# An Antibody Fv Against a Treponema Excisionase-Family Protein

The starting design was an antibody Fv modelled against a phage DNA-binding protein of the excisionase family from Treponema.

Target sequence: MIMNMKQVMELTGYTQSYIYNLVHKKMIPVYKPNGGRLFFVKEEIEQWLLGGRQMTSEEMHKEADKMLLDMAARRSKRRTK

Starting design: VH: EVQLQQSGPELVKPGASVKMSCKASGYTNEPNIFHWVKQKPGQGLEWIGYIFLNVGSTKYNEKFKGKATLTSDKSSSTAYMELSSLTSEDSAVYYCARGRNFEYWGQGTLVTVSA VL: DIVMTQSPATLSVTPGDRVSLSCRASQSVGNNLHWYRQKSHESPRLLIKYVSELESGIPSRFSGSGSGSDFTLSINSVEPEDVGVYYCQNRGKNTVTFGSGTKLEIK

Predicted structure:
């Protein structure tokens, strides 16, 4: 499940500025495929909040970019069909 | 500083239900995840489950499914646990704990089930 | 299901002794191994997270080590306030398991 900043704030109880700080420090699972809007995967955030094993920041960014590109490709294919 | 204040001790009869609370106060950077832990007298710690206080999402230890029900009230920063169909095996101290690594603990709620 | 076995069950020591408490998991738990102490009539308290990271406010005489399925909590010079029961804990994907506990007593 993909979440935006507001949904992550609701789930965690964190402020937006605190979440941005975590993103800057590469301490939270996050995706920024287009260099602008942040996206989060709910299941990854839940596991991260529970202290489970986490991907490295680099691994998280690579997987996020792949996932969002796959989603964009699926949406584009639907439109042409 | 963070405090978790739990409700007072309960003396209840077999077959009844009990609902206890855990109220959070103070600021922390730890997430609003509240765990519940059982400890029978003279015994170890047993994880019951957690609740994400703000959204009410829960996860249970399979052993406690049907026994424990976790709920929350976001506006009062309070987590609740209800234990149903009580037996003597449910007599224990019940702790709430908060944070990724259980950094904060309540003082415990003693439940005594007496015939 | 992961079983966390702690040994010894009880350890009686003299102040100033160096002690080691063992925690063995029934399967590899990576670095998701944490240690708590519970003093008599008190709530548990986090001591060490992720095998070896000392929690803020915990004295430096405490340390943790190990990997895979075998872990150790060490106290390099036991003090009287260290009396209590020590629990290891693993957090899995959707589960939390505490060890059986080691009771530390002062002679």
């Amino acid at each position: 499940m993909i979440m935006n900043m507001k949904q992550v704030m609701e789930l965690t109880g964190y402020t937006q500025s605190y979440i941005y700080n975590l993103v800057h420090k590469k301490m939270i699972p996050v995706y920024k495929p287009n260099g602008g809007r942040l996206f989060f995967v709910k299941e990854e955030i839940e596991q991260w909040l529970l202290g489970g094993r986490q991907m490295t920041s680099e691994e998280m960014h690579k997987e996020a970019d792949k996932m969002l590109l796959d989603m964009a490709a699926r949406r584009s294919k639907r439109r042409t069909k | 500083e963070v405090q978790l204040q739990q409700s007072g001790p309960e003396l209840v009869k077999p077959g009844a239900s009990v609902k206890m609370s855990c109220k959070a106060s103070g600021y922390t950077n730890e997430p609003n995840i509240f765990h519940w832990v059982k400890q029978k007298p003279g015994q170890g710690l047993e994880w019951i489950g957690y609740i994400f206080l703000n959204v009410g999402s829960t996860k249970y230890n399979e052993k406690f499914k049907g026994k424990a029900t976790l709920t929350s009230d976001k506006s009062s920063s309070t987590a609740y646990m209800e234990l149903s169909s009580l037996t003597s095996e449910d007599s224990a101290v019940y702790y709430c704990a908060r944070g990724r690594n259980f950094e904060y603990w309540g003082q415990g709620t003693l439940v005594t089930v007496s015939a | 299901d992961i079983v966390m076995t702690q040994s010894p069950a009880t350890l009686s020591v003299t102040p100033g002794d160096r002690v080691s408490l063992s925690c063995r998991a029934s399967q590899s738990v990576g670095n998701n191994l944490h240690w708590y102490r519970q003093k008599s009539h008190e709530s548990p308290r986090l001591l060490i997270k992720y095998v070896s990271e000392l929690e803020s406010g915990i004295p430096s005489r405490f340390s943790g080590s190990g990997s895979g399925s075998d872990f150790t909590l060490s106290i390099n010079s036991v003090e009287p306030e260290d009396v209590g029961v020590y629990y290891c804990q693993n957090r899995g994907k959707n589960t939390v398991t505490f060890g059986s506990g080691t009771k530390l007593e002062i002679k």

Residues are numbered sequentially along each chain. The structures and binding effects described here, however plausible, were computed and never measured.

The heavy chain's first two loops covered target Leu11, Tyr14, Tyr18, Glu46, Leu49 and Leu50. Heavy Arg100, light Arg91 and light Asn32 hydrogen-bonded to the backbone of target Trp48, Leu50 and Gly51, respectively. Each candidate was built from and compared with the baseline, the best design so far.

## The surface around target Trp48

The first candidate combined heavy F52Y and R100M, which were predicted to hurt binding. Heavy Phe52 had rested against target Leu11, Glu46 and Leu49. Tyrosine adds a hydroxyl to that largely nonpolar patch, and methionine lacks arginine's hydrogen-bonding groups, but without a reliable model of the complex, neither explanation could be checked.

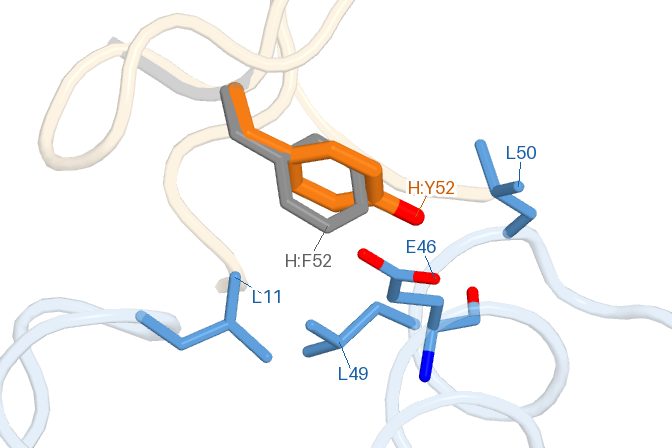
Heavy F52Y is overlaid on the earlier pose, with the old side chain gray, the new one orange, and target Leu11, Glu46, Leu49 and Leu50 blue. Dashes in these pictures mark polar contacts in a single prediction; the text counts only contacts that most of the models share.

With heavy R100E and light N32E in place, predicted binding fell. Again no dependable pose emerged. Both original residues had bonded to target backbone, so glutamate's inability to donate hydrogen bonds to carbonyls was a plausible cause.

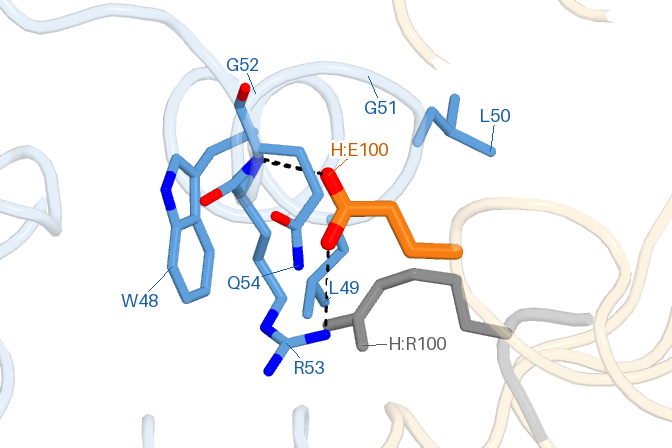
Heavy R100E is shown beside target Trp48 through Gln54.

For light K93S with N94H, computed binding was steady, and the baseline was retained. Light Lys93's backbone hydrogen bond to target Gln47 disappeared, while His94 settled against that same glutamine, perhaps trading one contact for another.

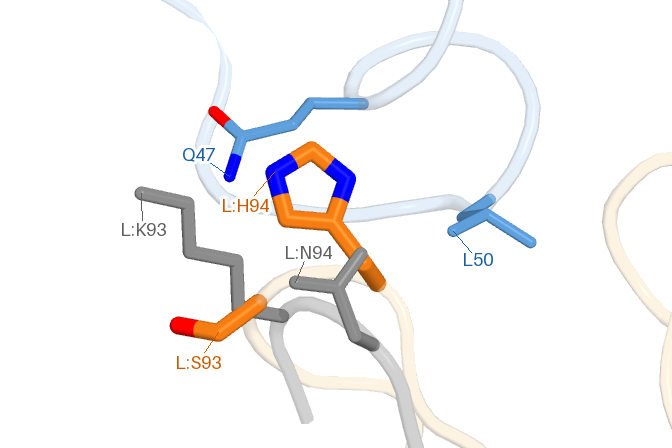
Light K93S and N94H are shown with target Gln47 and Leu50.

## The first loops and heavy position 101

The heavy P31A and light N31S edits were predicted to help binding, and both were kept. Heavy Ala31 still touched target Tyr14 but gave up proline's contact with Leu49, while light Ser31 grazed target Arg53. Heavy Asn29 lost its hold on target Tyr14 and Tyr18, but heavy Asn54 and Lys74 engaged target Glu10, and heavy Ser57 bonded to target Glu46. The heavy loops may have resettled, although neither edit could be credited alone.

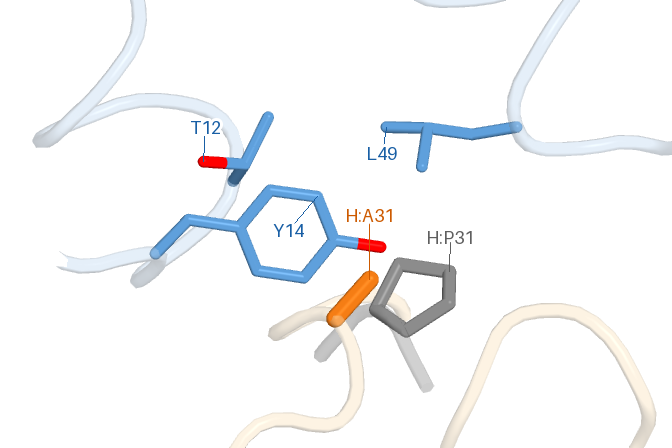
Heavy P31A is shown with target Thr12, Tyr14 and Leu49.

With heavy N101H in place, modelled binding stayed level, and the edit was not adopted. Neither side chain touched the target consistently, and losing the bond between heavy Ser57 and target Glu46 had no evident cost.

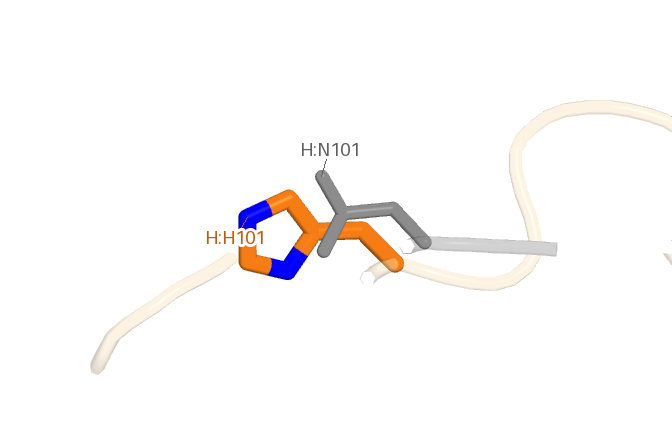
Heavy N101H is shown with no target residue close enough to draw.

For heavy N32L, predicted binding was higher, giving a new baseline. Leucine preserved the backbone-to-backbone hydrogen bond with target Thr12 and the contact with Gly13, and also packed against Thr12. A main-chain bond can survive a side-chain swap, so the added nonpolar contact probably came at little cost.

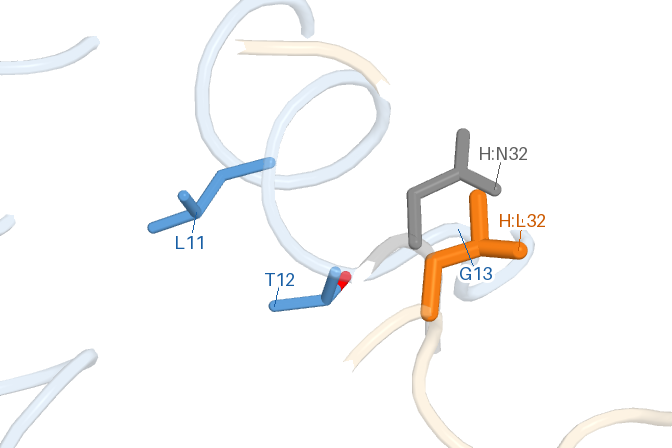
Heavy N32L is shown with target Leu11, Thr12 and Gly13.

The light S31E edit helped computed binding and was carried forward. Serine had no persistent contact in this baseline, and glutamate only brushed target Arg53. Attraction between opposite charges, which needs no tight packing, may explain the gain.

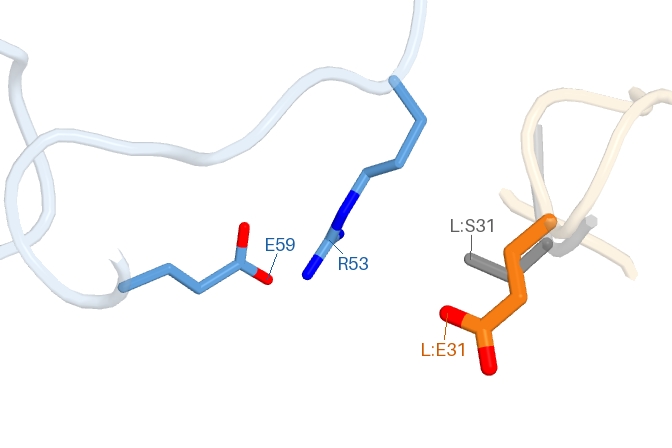
Light S31E is shown with target Arg53 and Glu59.

When heavy N101H was tried on this baseline, predicted binding fell. The position still lacked a stable partner, but heavy Ser57, light Asn32 and light Lys93 lost contacts with target Glu46, Gly51 and Gln47, respectively, suggesting an indirect effect.

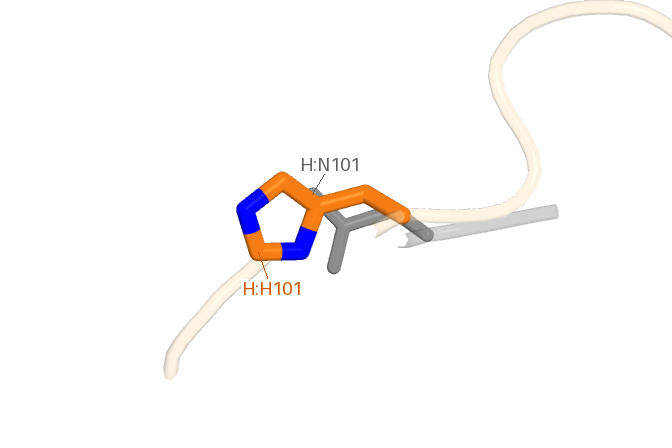
Heavy N101H appears without any target residue in drawing range.

## Target Leu50 and the surrounding rim

For heavy R100K with light R91S, modelled binding was much lower. Heavy Lys100 still lay against target Trp48 and Leu49 but lost the bond to Trp48's backbone, whereas light Ser91 kept a bond to target Leu50. Arginine's branched, multiple-donor head may matter beyond its charge, though the pairing left the cause uncertain.

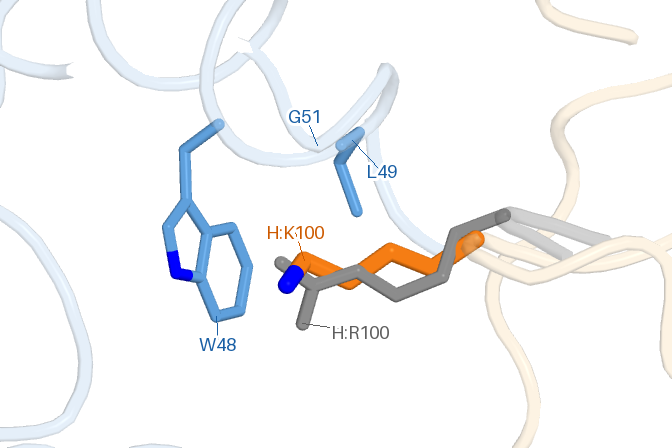
Heavy R100K is shown with target Trp48, Leu49 and Gly51.

Together, heavy N29I and light R91G were predicted to hurt binding severely. Heavy Ile29 reached target Tyr18, where asparagine had only skimmed Tyr14. Light Gly91, however, surrendered arginine's hydrogen bond and packing at target Leu50, the more obvious liability.

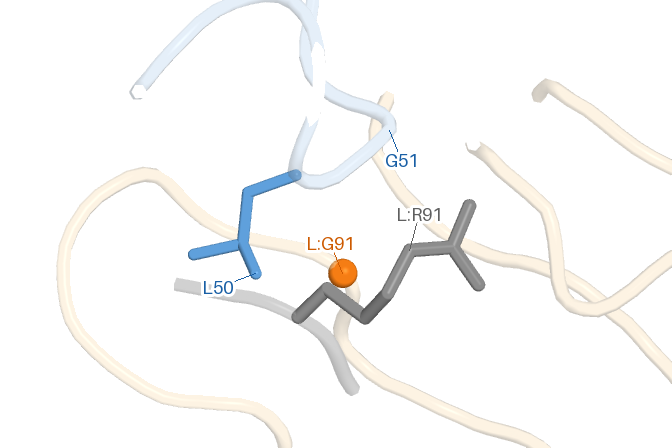
Light R91G is shown with target Leu50 and Gly51.

With heavy V55Y and light Y50P in place, computed binding fell sharply. Heavy Tyr55 added target Met1 and Lys42 to valine's contacts with Glu10 and Leu11. Light position 50 had no lasting contact either way, yet light Asn32 and Val96 lost their packing against target Gly51 and Leu50. Proline may have distorted its loop, or the bulky tyrosine may have displaced the Fv.

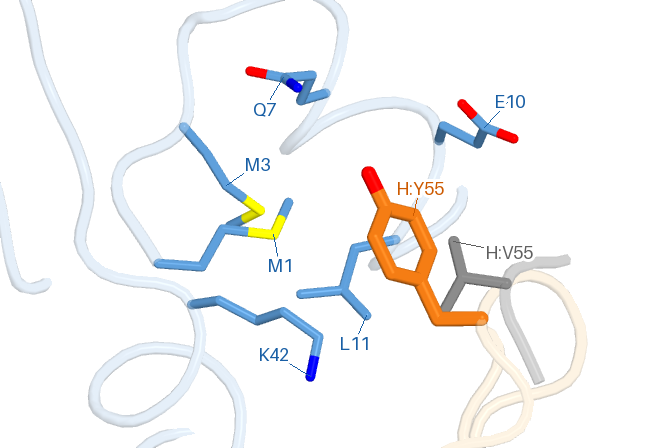
Heavy V55Y is shown with target residues including Met1, Glu10, Leu11 and Lys42.

For heavy N29I alone, predicted binding was lower. Like asparagine, isoleucine merely grazed target Tyr14, so the contacts did not explain the decline.

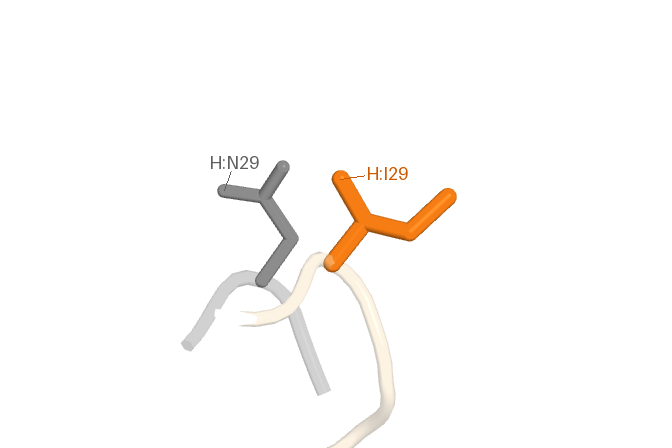
Heavy N29I is shown with no target residue near enough to include.

The light R91G edit alone hurt modelled binding. The hydrogen bond and packing at target Leu50 disappeared, as did light Asn32's hold on target Gly51. The arginine thus seemed both to grip the target and to support neighbouring contacts.

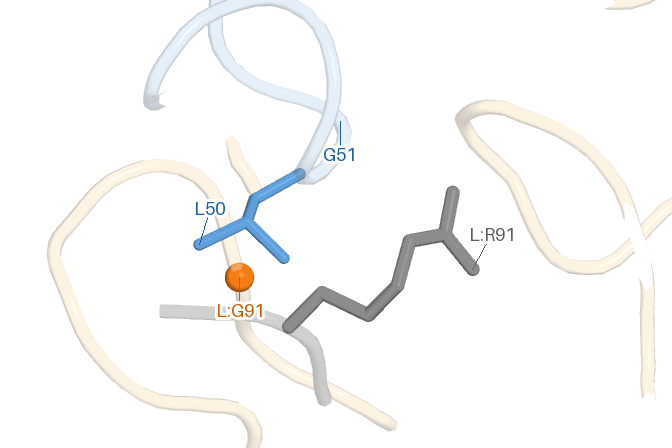
Light R91G appears beside target Leu50 and Gly51.

With heavy N29I and light K93P together, predicted binding rose, and both entered the baseline. Heavy Ile29 now nestled against target Tyr18, Met60 and Glu63, where an aromatic ring and a methionine offered suitable nonpolar surface. Light Pro93 kept lysine's contact with target Gln47. Since N29I alone had been unfavorable, proline may have stiffened its loop in a way that let isoleucine reach this patch.

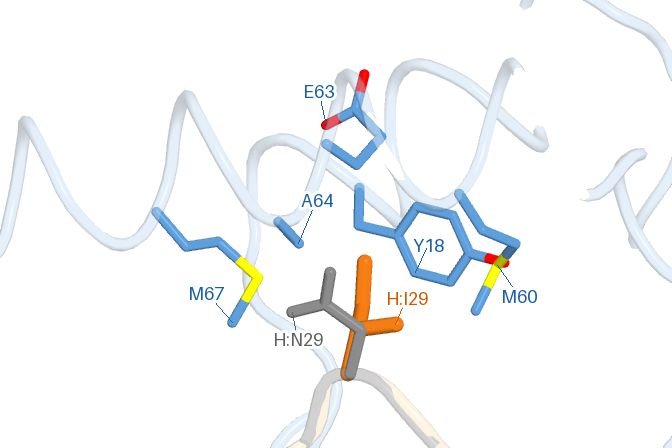
Heavy N29I is shown with target Tyr18, Met60, Glu63, Ala64 and Met67, with the old binder laid onto the new pose.

## The third loops, target Gln47 and Gln54

For heavy N101H with light R91G, computed binding was much lower. In this baseline, heavy Asn101 hydrogen-bonded to target Gln54. Histidine lost that bond and glycine lost the one to target Leu50, probably compounding the damage.

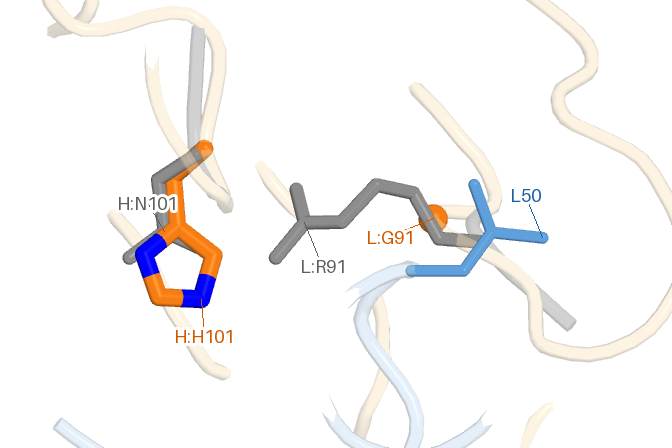
Light R91G and heavy N101H are shown with target Leu50, with the old binder laid onto the new pose.

Heavy N101H by itself was predicted to hurt binding. Besides the bond to target Gln54, it cost heavy Arg100 its bond to target Gly52, and light Tyr50 and Glu53 their contacts with target Arg53. Histidine had been neutral or harmful even before the Gln54 bond formed, so its effect apparently depended on the surrounding loops too.

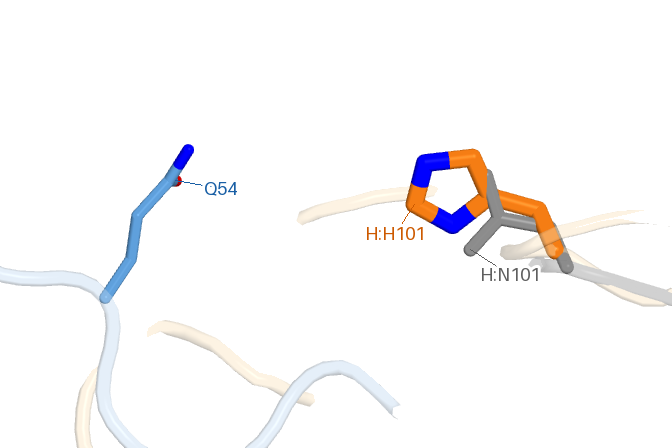
Heavy N101H is shown with target Gln54.

With heavy N101H and the light P93K reversion in place, predicted binding fell steeply. The bond to target Gln54 vanished again. Light Lys93 still touched target Gln47, but light Asn32 and Val96 lost packing against target Gly51 and Leu50. The larger drop than with N101H alone suggested that proline helped organize the light-chain surface.

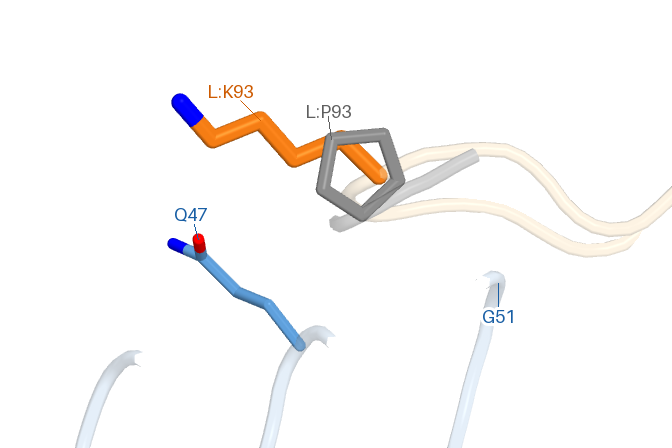
Light P93K is shown with target Gln47 and Gly51.

## The whole interface

The best design carried heavy N29I, P31A and N32L with light N31E (by way of serine) and K93P. It had a confidently modelled interface and was predicted to bind far better than the start.

Final design: VH: EVQLQQSGPELVKPGASVKMSCKASGYTIEALIFHWVKQKPGQGLEWIGYIFLNVGSTKYNEKFKGKATLTSDKSSSTAYMELSSLTSEDSAVYYCARGRNFEYWGQGTLVTVSA VL: DIVMTQSPATLSVTPGDRVSLSCRASQSVGENLHWYRQKSHESPRLLIKYVSELESGIPSRFSGSGSGSDFTLSINSVEPEDVGVYYCQNRGPNTVTFGSGTKLEIK

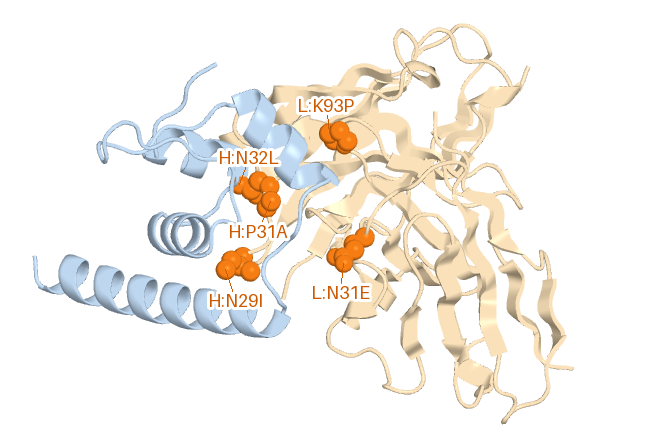
The final complex shows the target in pale blue, the binder in pale orange, and side chains that differ from the start as orange spheres.

The predictions favored hydrogen-bond donors facing the target backbone from Trp48 to Arg53, particularly heavy Arg100, light Arg91 and light Asn32, with heavy Asn101 reaching target Gln54. Nonpolar side chains carried the adjoining surface: heavy Phe52 and Val55 at target Leu11, heavy Leu32 at target Thr12, and a small heavy Ala31 at target Tyr14. Heavy Ile29 suited target Tyr18 and Met60 when accompanied by light Pro93, and an acidic light residue 31 was favored near target Arg53.

They argued against histidine at heavy 101, glycine at light 91, every tested pair that replaced heavy Arg100, and heavy Tyr55 combined with light Pro50. Extra contacts at the rim did not rescue predicted binding when the hold around target Leu50 and Gly51 loosened.